The starting design is a nanobody directed at a CheW-like domain-containing protein from Pseudomonadota. Every structure and effect described here is predicted, and nothing has been measured.

Target sequence: MANDIRAVLIPIETDRKLLLPNAMVAEVMAMRSVDDSDVDEDWILGTVLWRGWDIPLIDYGLLTGYQNDEPTALASTDNIAVLKCINHPEDLPYFAVLSRGIPKLQLVSRGDIQLHEEKDVNHHAIASLVSIEDEMADIPNMNYLETQLISLIGEPA

Starting nanobody: EVQLVESGGGLVEAGGSLRLSCVASGLTSRISGMAWFRQVPGQEREFVSHITVEDGETYYADSVKGRFTISRDNAKNAMYLQMNELKPDDTAVYYCAAQVRPAGSSKGLFSRPFWGQGTQVTVSS

Predicted structure:
């Protein structure tokens, strides 16, 4: 039987959360100034400064959502979850995900997770869809996210 | 552009200490942070520690907390990693990294980190 996992549930939308092991979250911080980027992708909000490290900030919900024509405006209640990159840290050590509310730390056992069918996964950034205590959550495809962000890093002048 | 040169690596017995240095040159005025990473052949590069330029705040990987101390000397454009209580598991090539903040009108996410050439640290039992 698998052990319980300390997990973080990051609110993406009203009824949708991102599920990650706590060990992958470097910090949760309040919304702060976002510097514009040259990237013409609406799910990339720009960059934020975290402990002297400029890191990309993404809107995972926009990336993986259906059809909201425009990104939802940033609000004072939004948060930033800084994630550790695990696949190519020499190219991109960290990136951040927009959180629509305060992420929750939760102990999750394997019996609490109900896996949904793979055919219901409709975006490459989603590794799995799960239910936890009647809430829907995405397990993100970290390799996909990191690879997409790395492909967009500009060279130094 | 920024150039980074590491030094201070070598062979040391378990329980010993080493002090790594990294000297930055070039366009150092826009460096926002400096970091140490390490890599064992056949494995991915692992974060060790970073220090902010402006405030001097520090962050450490759990595996090195309490044993390693990062510091910076503004006058010399140098960063140091004091490594105490070294273990065989600390054996790796240690890389200095720096991130340069883009100019205000710059287009792009950010620059890829600049890396030094690496310095070998070997801890024998």
């Amino acid at each position: 039987m698998a052990n319980d996992i300390r997990a973080v549930l990051i609110p993406i939308e009203t009824d949708r959360k991102l599920l990650l092991p706590n060990a992958m979250v470097a910090e949760v911080m309040a919304m702060r100034s976002v510097d514009d980027s040259d990237v013409d992708e609406d799910w990339i909000l720009g960059t934020v400064l975290w402990r002297g490290w400029d890191i990309p900030l993404i809107d995972y919900g926009l990336l993986t959502g259906y059809q909201n024509d425009e990104p939802t405006a940033l609000a004072s209640t939004d948060n930033i979850a800084v994630l550790k990159c695990i696949n190519h840290p020499e190219d991109l050590p960290y990136f951040a995900v927009l959180s629509r509310g305060i992420p929750k730390l939760q102990l999750v056992s394997r019996g609490d997770i109900q896996l949904h069918e793979e055919k219901d996964v409709n975006h490459h950034a989603i590794a799995s869809l799960v239910s936890i205590e009647d809430e829907m959550a995405d397990i993100p495809n970290m390799n996909y996210l990191e690879t997409q962000l790395i492909s967009l890093i500009g060279e130094p002048a | 552009e920024v150039q980074l040169v590491e030094s201070g690596g070598g062979l040391v017995e378990a329980g010993g200490s080493l002090r790594l240095s990294c000297v930055a040159s070039g366009l150092t005025s826009r460096i926002s942070g400096m970091a140490w990473f390490r890599q064992v052949p056949g494995q991915e590069r692992e974060f060790v520690s970073h220090i902010t330029v402006e405030d001097g705040e520090t962050y450490y990987a759990d595996s090195v907390k309490g044993r390693f101390t990062i510091s910076r000397d503004n006058a010399k454009n140098a960063m140091y990693l004091q490594m105490n209580e070294l273990k065989p598991d600390d054996t790796a090539v240690y890389y200095c990294a720096a991130q340069v903040r883009p100019a205000g009108s710059s287009k792009g996410l950010f620059s890829r980190p600049f890396w030094g050439q690496g310095t070998q640290v070997t801890v024998s039992s």

Numbering is sequential along each chain, and residues belong to the binder unless marked as the target's. CDR1 and CDR2 lie against the target's R51, G52 and W53. CDR3 reaches the target's acidic D54 and D91 and its hydrophobic patch around I44, P56 and L152, while the framework meets target E90 and P93. This design is the first baseline.

## Trial 1: T52S, S111E, R112Y

T52 rests on target R51 and G52, S111 grazes the target's C-terminal tail, and R112 forms a salt bridge with target D91. In simulations of the complex, the variant is predicted to bind less favorably than the baseline. No reliable pose emerges, but removing a positive charge and adding a negative one near an acidic surface may be responsible.

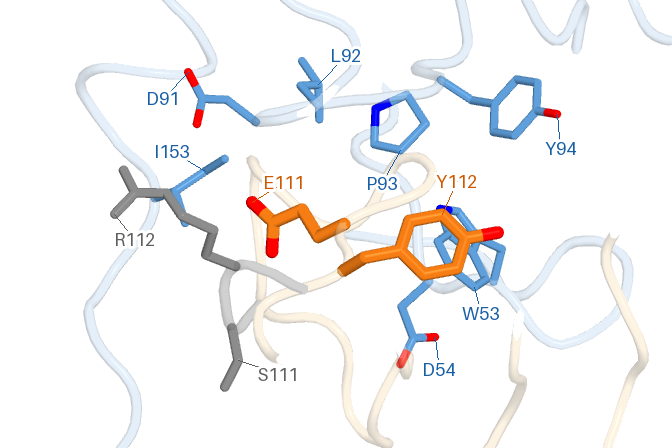
R112Y and S111E overlaid on the earlier pose near target D91 and I153, with old side chains gray, new ones orange and target residues blue. Only one of the repeated predictions is pictured each time, with dashes for its possible hydrogen bonds; the text follows the consensus of the predictions, so the two can differ.

## Trial 2: Y59S, L109P, R112F

Y59 touches target R51, L109 fills the hydrophobic patch, and R112 pairs with target D91. With these mutations in place, predicted engagement is worse than the baseline's. The binder's placement is uncertain. Phenylalanine cannot keep the salt bridge, and proline may distort CDR3.

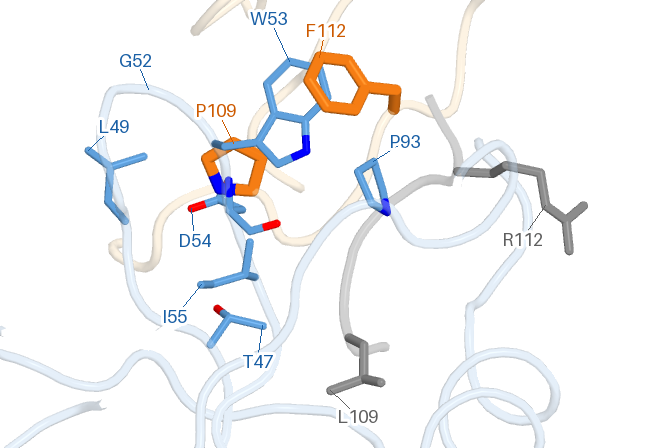
L109P and R112F overlaid on the earlier pose, with target T47, W53 and P93.

## Trial 3: A35Y, Q99S, R112S

A35 and Q99 contact target W53, Q99 also hydrogen bonds to the backbone of target D54, and R112 pairs with target D91. The variant is predicted to bind worse. It has no dependable pose; tyrosine may crowd the target's tryptophan, while the serines may be too short to keep the polar contacts.

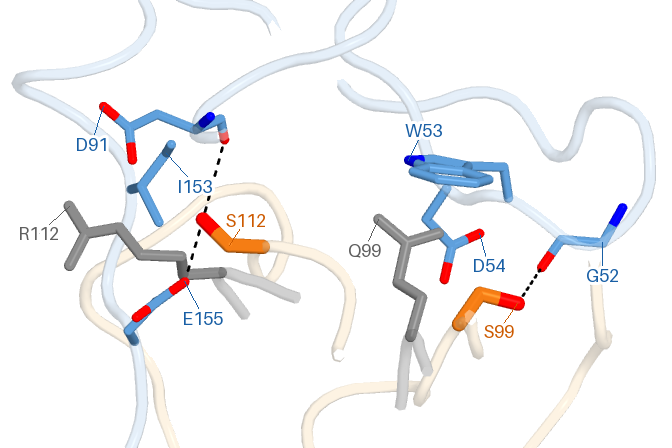
R112S and Q99S with target W53, D54 and D91.

## Trial 4: R101N, L109R

R101 forms a salt bridge with target D54, and L109 occupies the hydrophobic patch. The computed affinity roughly equals that of the baseline, which stays. N101 has no stable partner, and R109 only skims the patch's edge near target D38. F110 gains contact with target V39 and I44, perhaps compensating for the leucine.

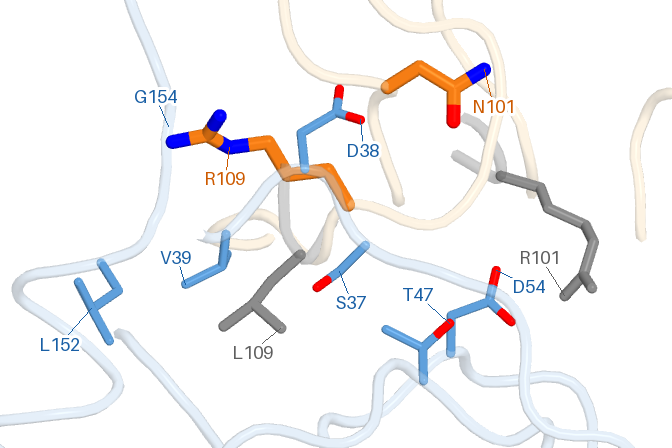
L109R and R101N with target D38, V39, D54 and L152.

## Trial 5: F110L, R112K

F110 lies on target P56, L92 and I153, and R112 pairs with target D91. In simulations, the variant is predicted to bind more favorably, and it becomes the baseline. L110 fits against target T47, I55, P56 and I153, K112 stays beside target D91, and both form backbone hydrogen bonds with target G154. The slimmer pair may let CDR3 align with the target's tail, though neither mutation is tested alone.

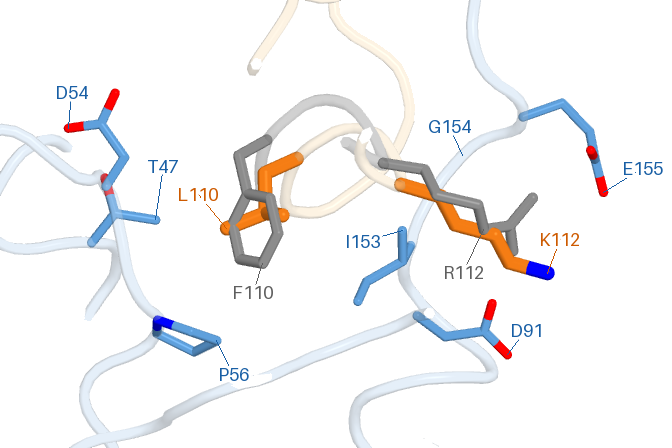
F110L and R112K with target T47, P56, D91 and G154.

## Trial 6: H50Y, R101P, F114I

H50 hydrogen bonds to the backbone of target R51 and touches target G52 and W53. R101 now lacks a stable partner, and F114 rests on target P156. With these mutations, modelled engagement is far better, and all three carry forward.

Y50 hydrogen bonds to the backbone of target G52, and P101 grazes target A157. I114 keeps the contact with target P156, which V100 and S111 now join. A better-placed hydrogen bond, a stiffer loop and closer packing on the tail could each contribute.

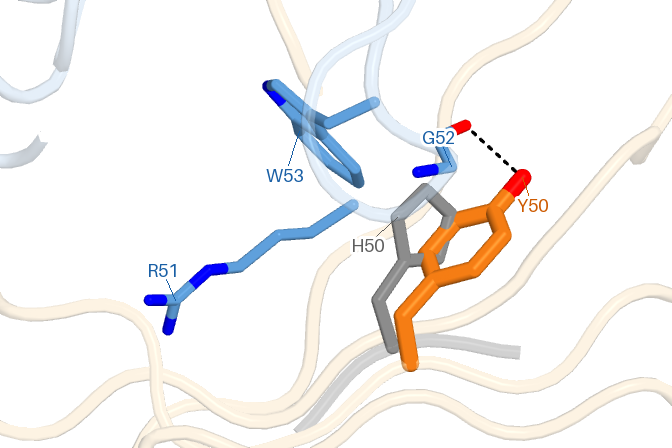
H50Y with target R51, G52 and W53.

## Trial 7: Y59D, P102W, P113N

Y59 covers target R51 and G52, P102 has no lasting contact, and P113 sits against target W53 and D91. The variant is expected to bind far worse. Its pose is unresolved, but replacing two prolines may loosen CDR3 and cost packing on the target's tryptophan.

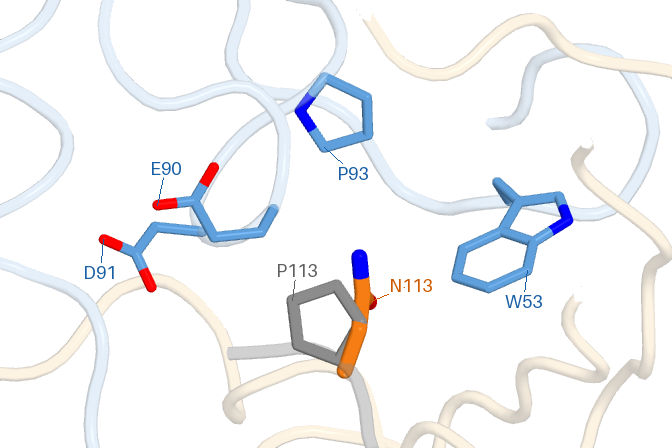
P113N with target W53, D91 and P93.

## Trial 8: Y59M, L109Y

Y59 touches target R51 and G52, while L109 fills the patch and makes a backbone hydrogen bond with target L152. The predicted affinity trails the baseline's by a wide margin. M59 still meets target R51, but Y109 leaves the patch for target D38, and framework contacts with target W50, P93 and Y94 disappear. The ring may fit poorly and shift the whole binder.

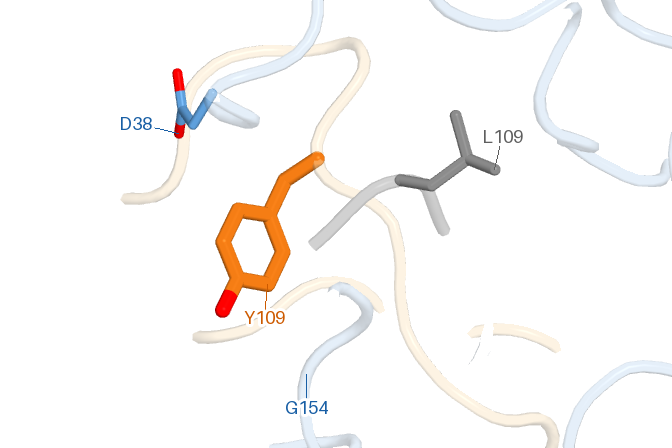
L109Y with target D38 and G154, the old binder overlaid on the new pose.

## Trial 9: P101L, K107I

P101 grazes target A157, and K107 has no consistent partner. From simulations, the variant is expected to bind less favorably than the baseline. L101 makes a backbone hydrogen bond with target A157, and I107 enters the patch that L109 occupies in the baseline. Q99 loses its hydrogen bond to target D54, and framework contacts with target W50 and K84 vanish. CDR3 seems to rearrange, at a cost its new contacts do not repay.

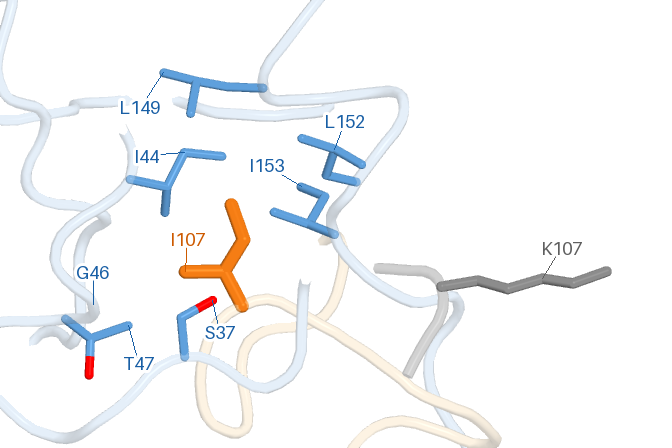
K107I with target I44, L152 and I153, the old binder overlaid on the new pose.

## Trial 10: Q99L, P101T

Q99 lies on target W53 and bonds to the backbone of target D54, while P101 brushes target A157. With these mutations, predicted engagement is far worse. No trustworthy pose results. Leucine cannot reproduce the amide's hydrogen bonding, and threonine may relax the loop.

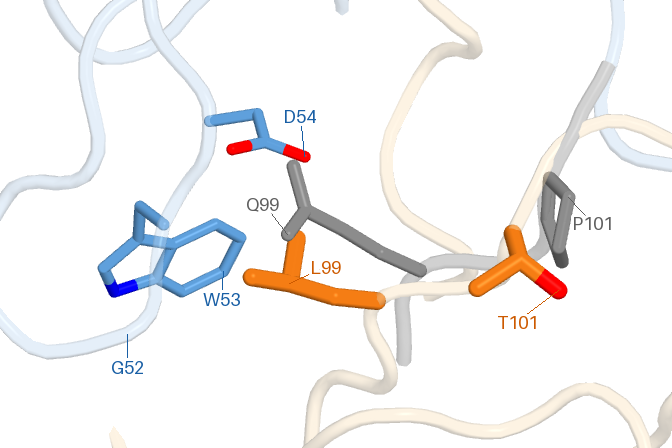
Q99L and P101T with target G52, W53 and D54.

## Trial 11: A97I, Q99M

A97 and Q99 both touch target W53, and Q99 bonds to target D54. The variant is predicted to bind far worse. M99 keeps the tryptophan contact without the hydrogen bond, I97 makes no stable contact, and framework contacts with target W50, K84 and Y94 are lost. The missing amide and the extra bulk at 97 are both plausible causes.

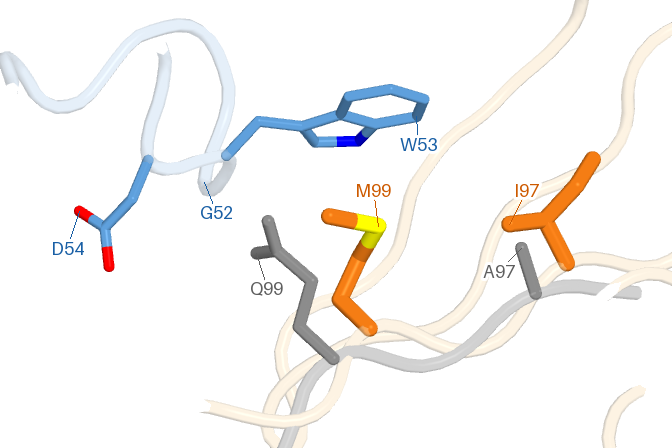
Q99M and A97I with target G52, W53 and D54.

## Trial 12: L109H, S111D, K112N

L109 fills the patch, S111 touches target P156, and K112 now forms salt bridges with target D91 and E155. The computed affinity falls far below the baseline's. The pose is uncertain, but the loop loses hydrophobic surface and becomes more negative, which probably suits neither the patch nor the nearby acids.

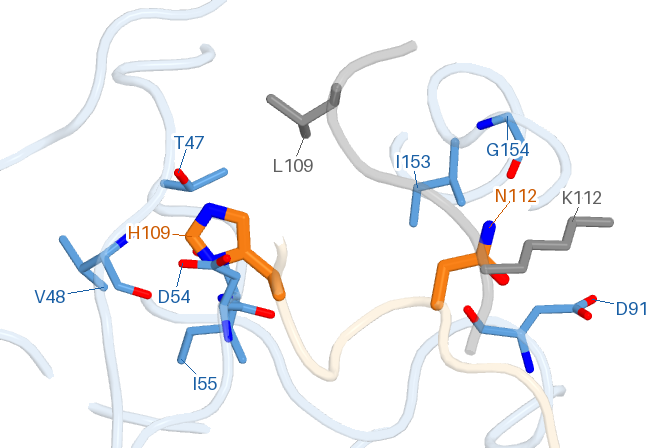
L109H and K112N overlaid on the earlier pose, with target T47, D91 and G154.

## Trial 13: Y59N, A103S, S111Q

Y59 covers target R51 and G52, A103 touches target A157, and S111 meets target P156. In simulations, the variant is predicted to bind more favorably, and it becomes the baseline. N59 hydrogen bonds to target R51, S103 has no lasting contact, and Q111 lightly brushes the tail. The new hydrogen bond is a plausible contributor, since an amide oxygen suits arginine, but its effect is not isolated.

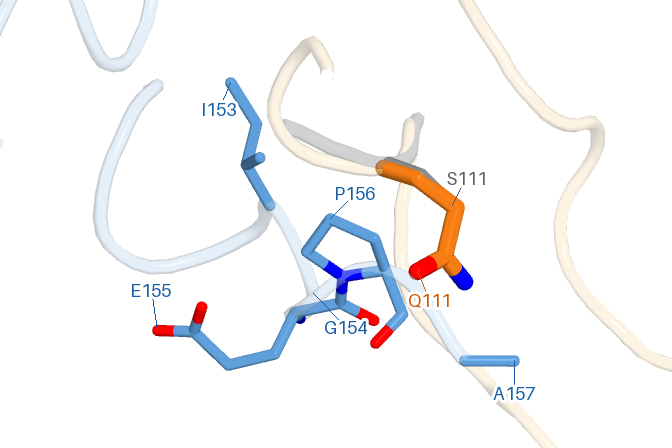
S111Q with target residues I153 through A157.

## Trial 14: A98E, Q99L, G108S

A98 grazes target W53, Q99 bonds to target D54, and G108 skims target V39 and L152. With these mutations, modelled engagement is far worse. No clear pose is found. The amide at 99 is again missing, and a charge at 98 may disturb the base of CDR3.

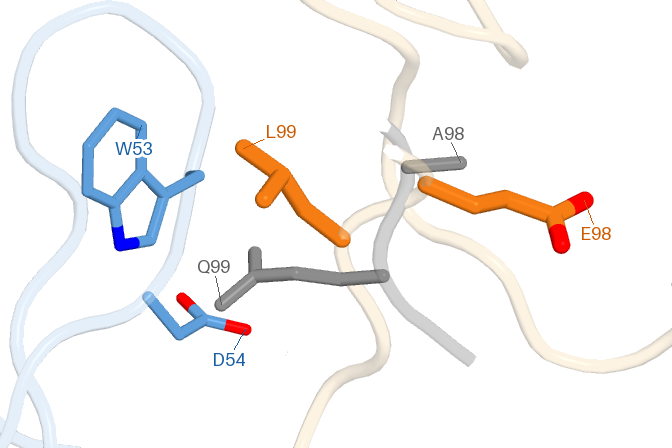
Q99L and A98E with target W53 and D54.

## Trial 15: Y50F, A98D, K107I

Y50 bonds to target G52 and rests on target W53, while A98 and K107 lightly touch target W53 and D38, respectively. The variant is expected to bind far worse. F50 keeps only the packing on target G52, and neither D98 nor I107 finds a stable partner. Losing the hydroxyl may matter, as may the new charge at 98.

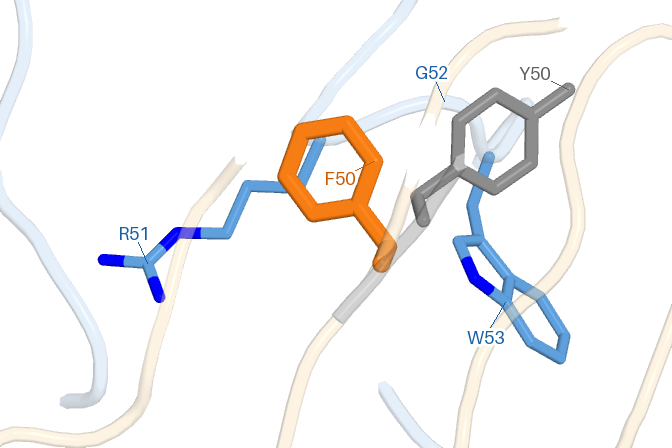
Y50F with target R51, G52 and W53.

## Trial 16: A97I, L110Y, I114Y

A97 touches target W53, L110 nestles against target T47 and D54 through P56, and I114 rests on target P156. The predicted affinity lags far behind the baseline's. There is no reliable pose to explain this, although all three side chains grow, which suggests crowding.

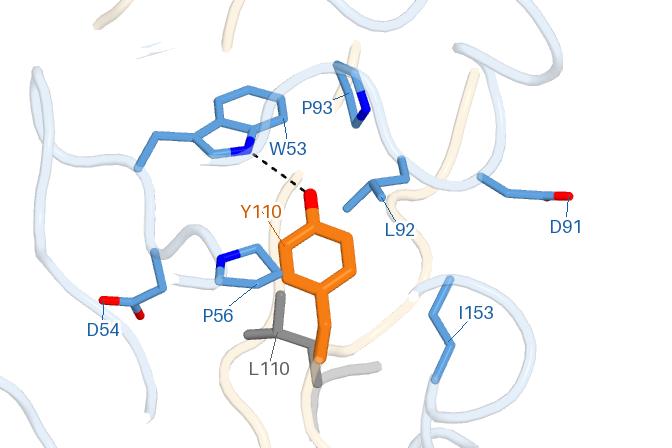
L110Y with target D54, P56, L92 and I153.

## Trial 17: Y50F, N59L, P113F

Y50 and N59 hydrogen bond to target G52 and R51, respectively, and P113 lies against target W53 and D91. In simulations, the variant is predicted to bind far less favorably. Its placement is unresolved. Both side-chain hydrogen bonds become impossible, and phenylalanine may be too large for the proline's space.

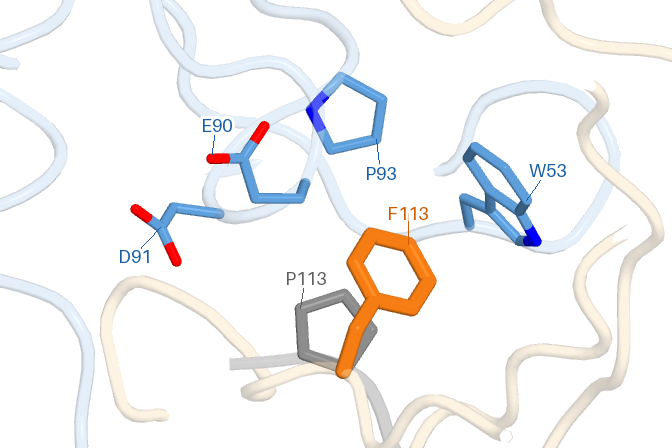
P113F with target W53, D91 and P93.

## The final design

The best design comes from trial 13 and is predicted to bind far better than the start. It carries H50Y, Y59N, R101P, A103S, F110L, S111Q, R112K and F114I.

Final nanobody: EVQLVESGGGLVEAGGSLRLSCVASGLTSRISGMAWFRQVPGQEREFVSYITVEDGETNYADSVKGRFTISRDNAKNAMYLQMNELKPDDTAVYYCAAQVPPSGSSKGLLQKPIWGQGTQVTVSS

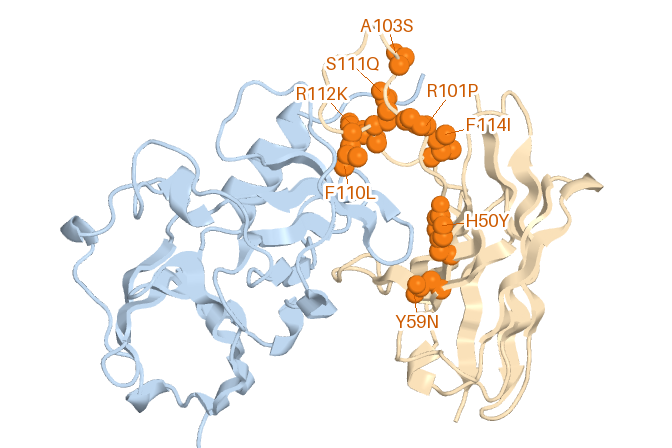
The final complex, with the target pale blue, the binder pale orange and the side chains that differ from the start as orange spheres.

## What this target wants

Because the mutations come in groups, preferences at single positions are inferences. Around target W53, the predictions favor compact residues: A35, A97 and P113. Beside them, they favor hydrogen bonding side chains, with Y50, N59 and Q99 meeting target G52, R51 and D54, respectively. The framework adds aromatic packing through F37 and F47, and salt bridges from E44 to target K84 and from D62 to target R51.

Along the hydrophobic patch and tail, the predictions favor leucines at 109 and 110, isoleucine at 114, and lysine at 112 facing target D91 and E155, with the CDR3 backbone bonded to target L152 and G154. Position 109 has some latitude, since arginine is tolerated alongside R101N in the starting design.

The predictions disfavor combinations that remove the positive charge at 112, the amide at 99 or the tyrosine hydroxyl at 50, place acids at 98 or 111, or add bulk around target W53.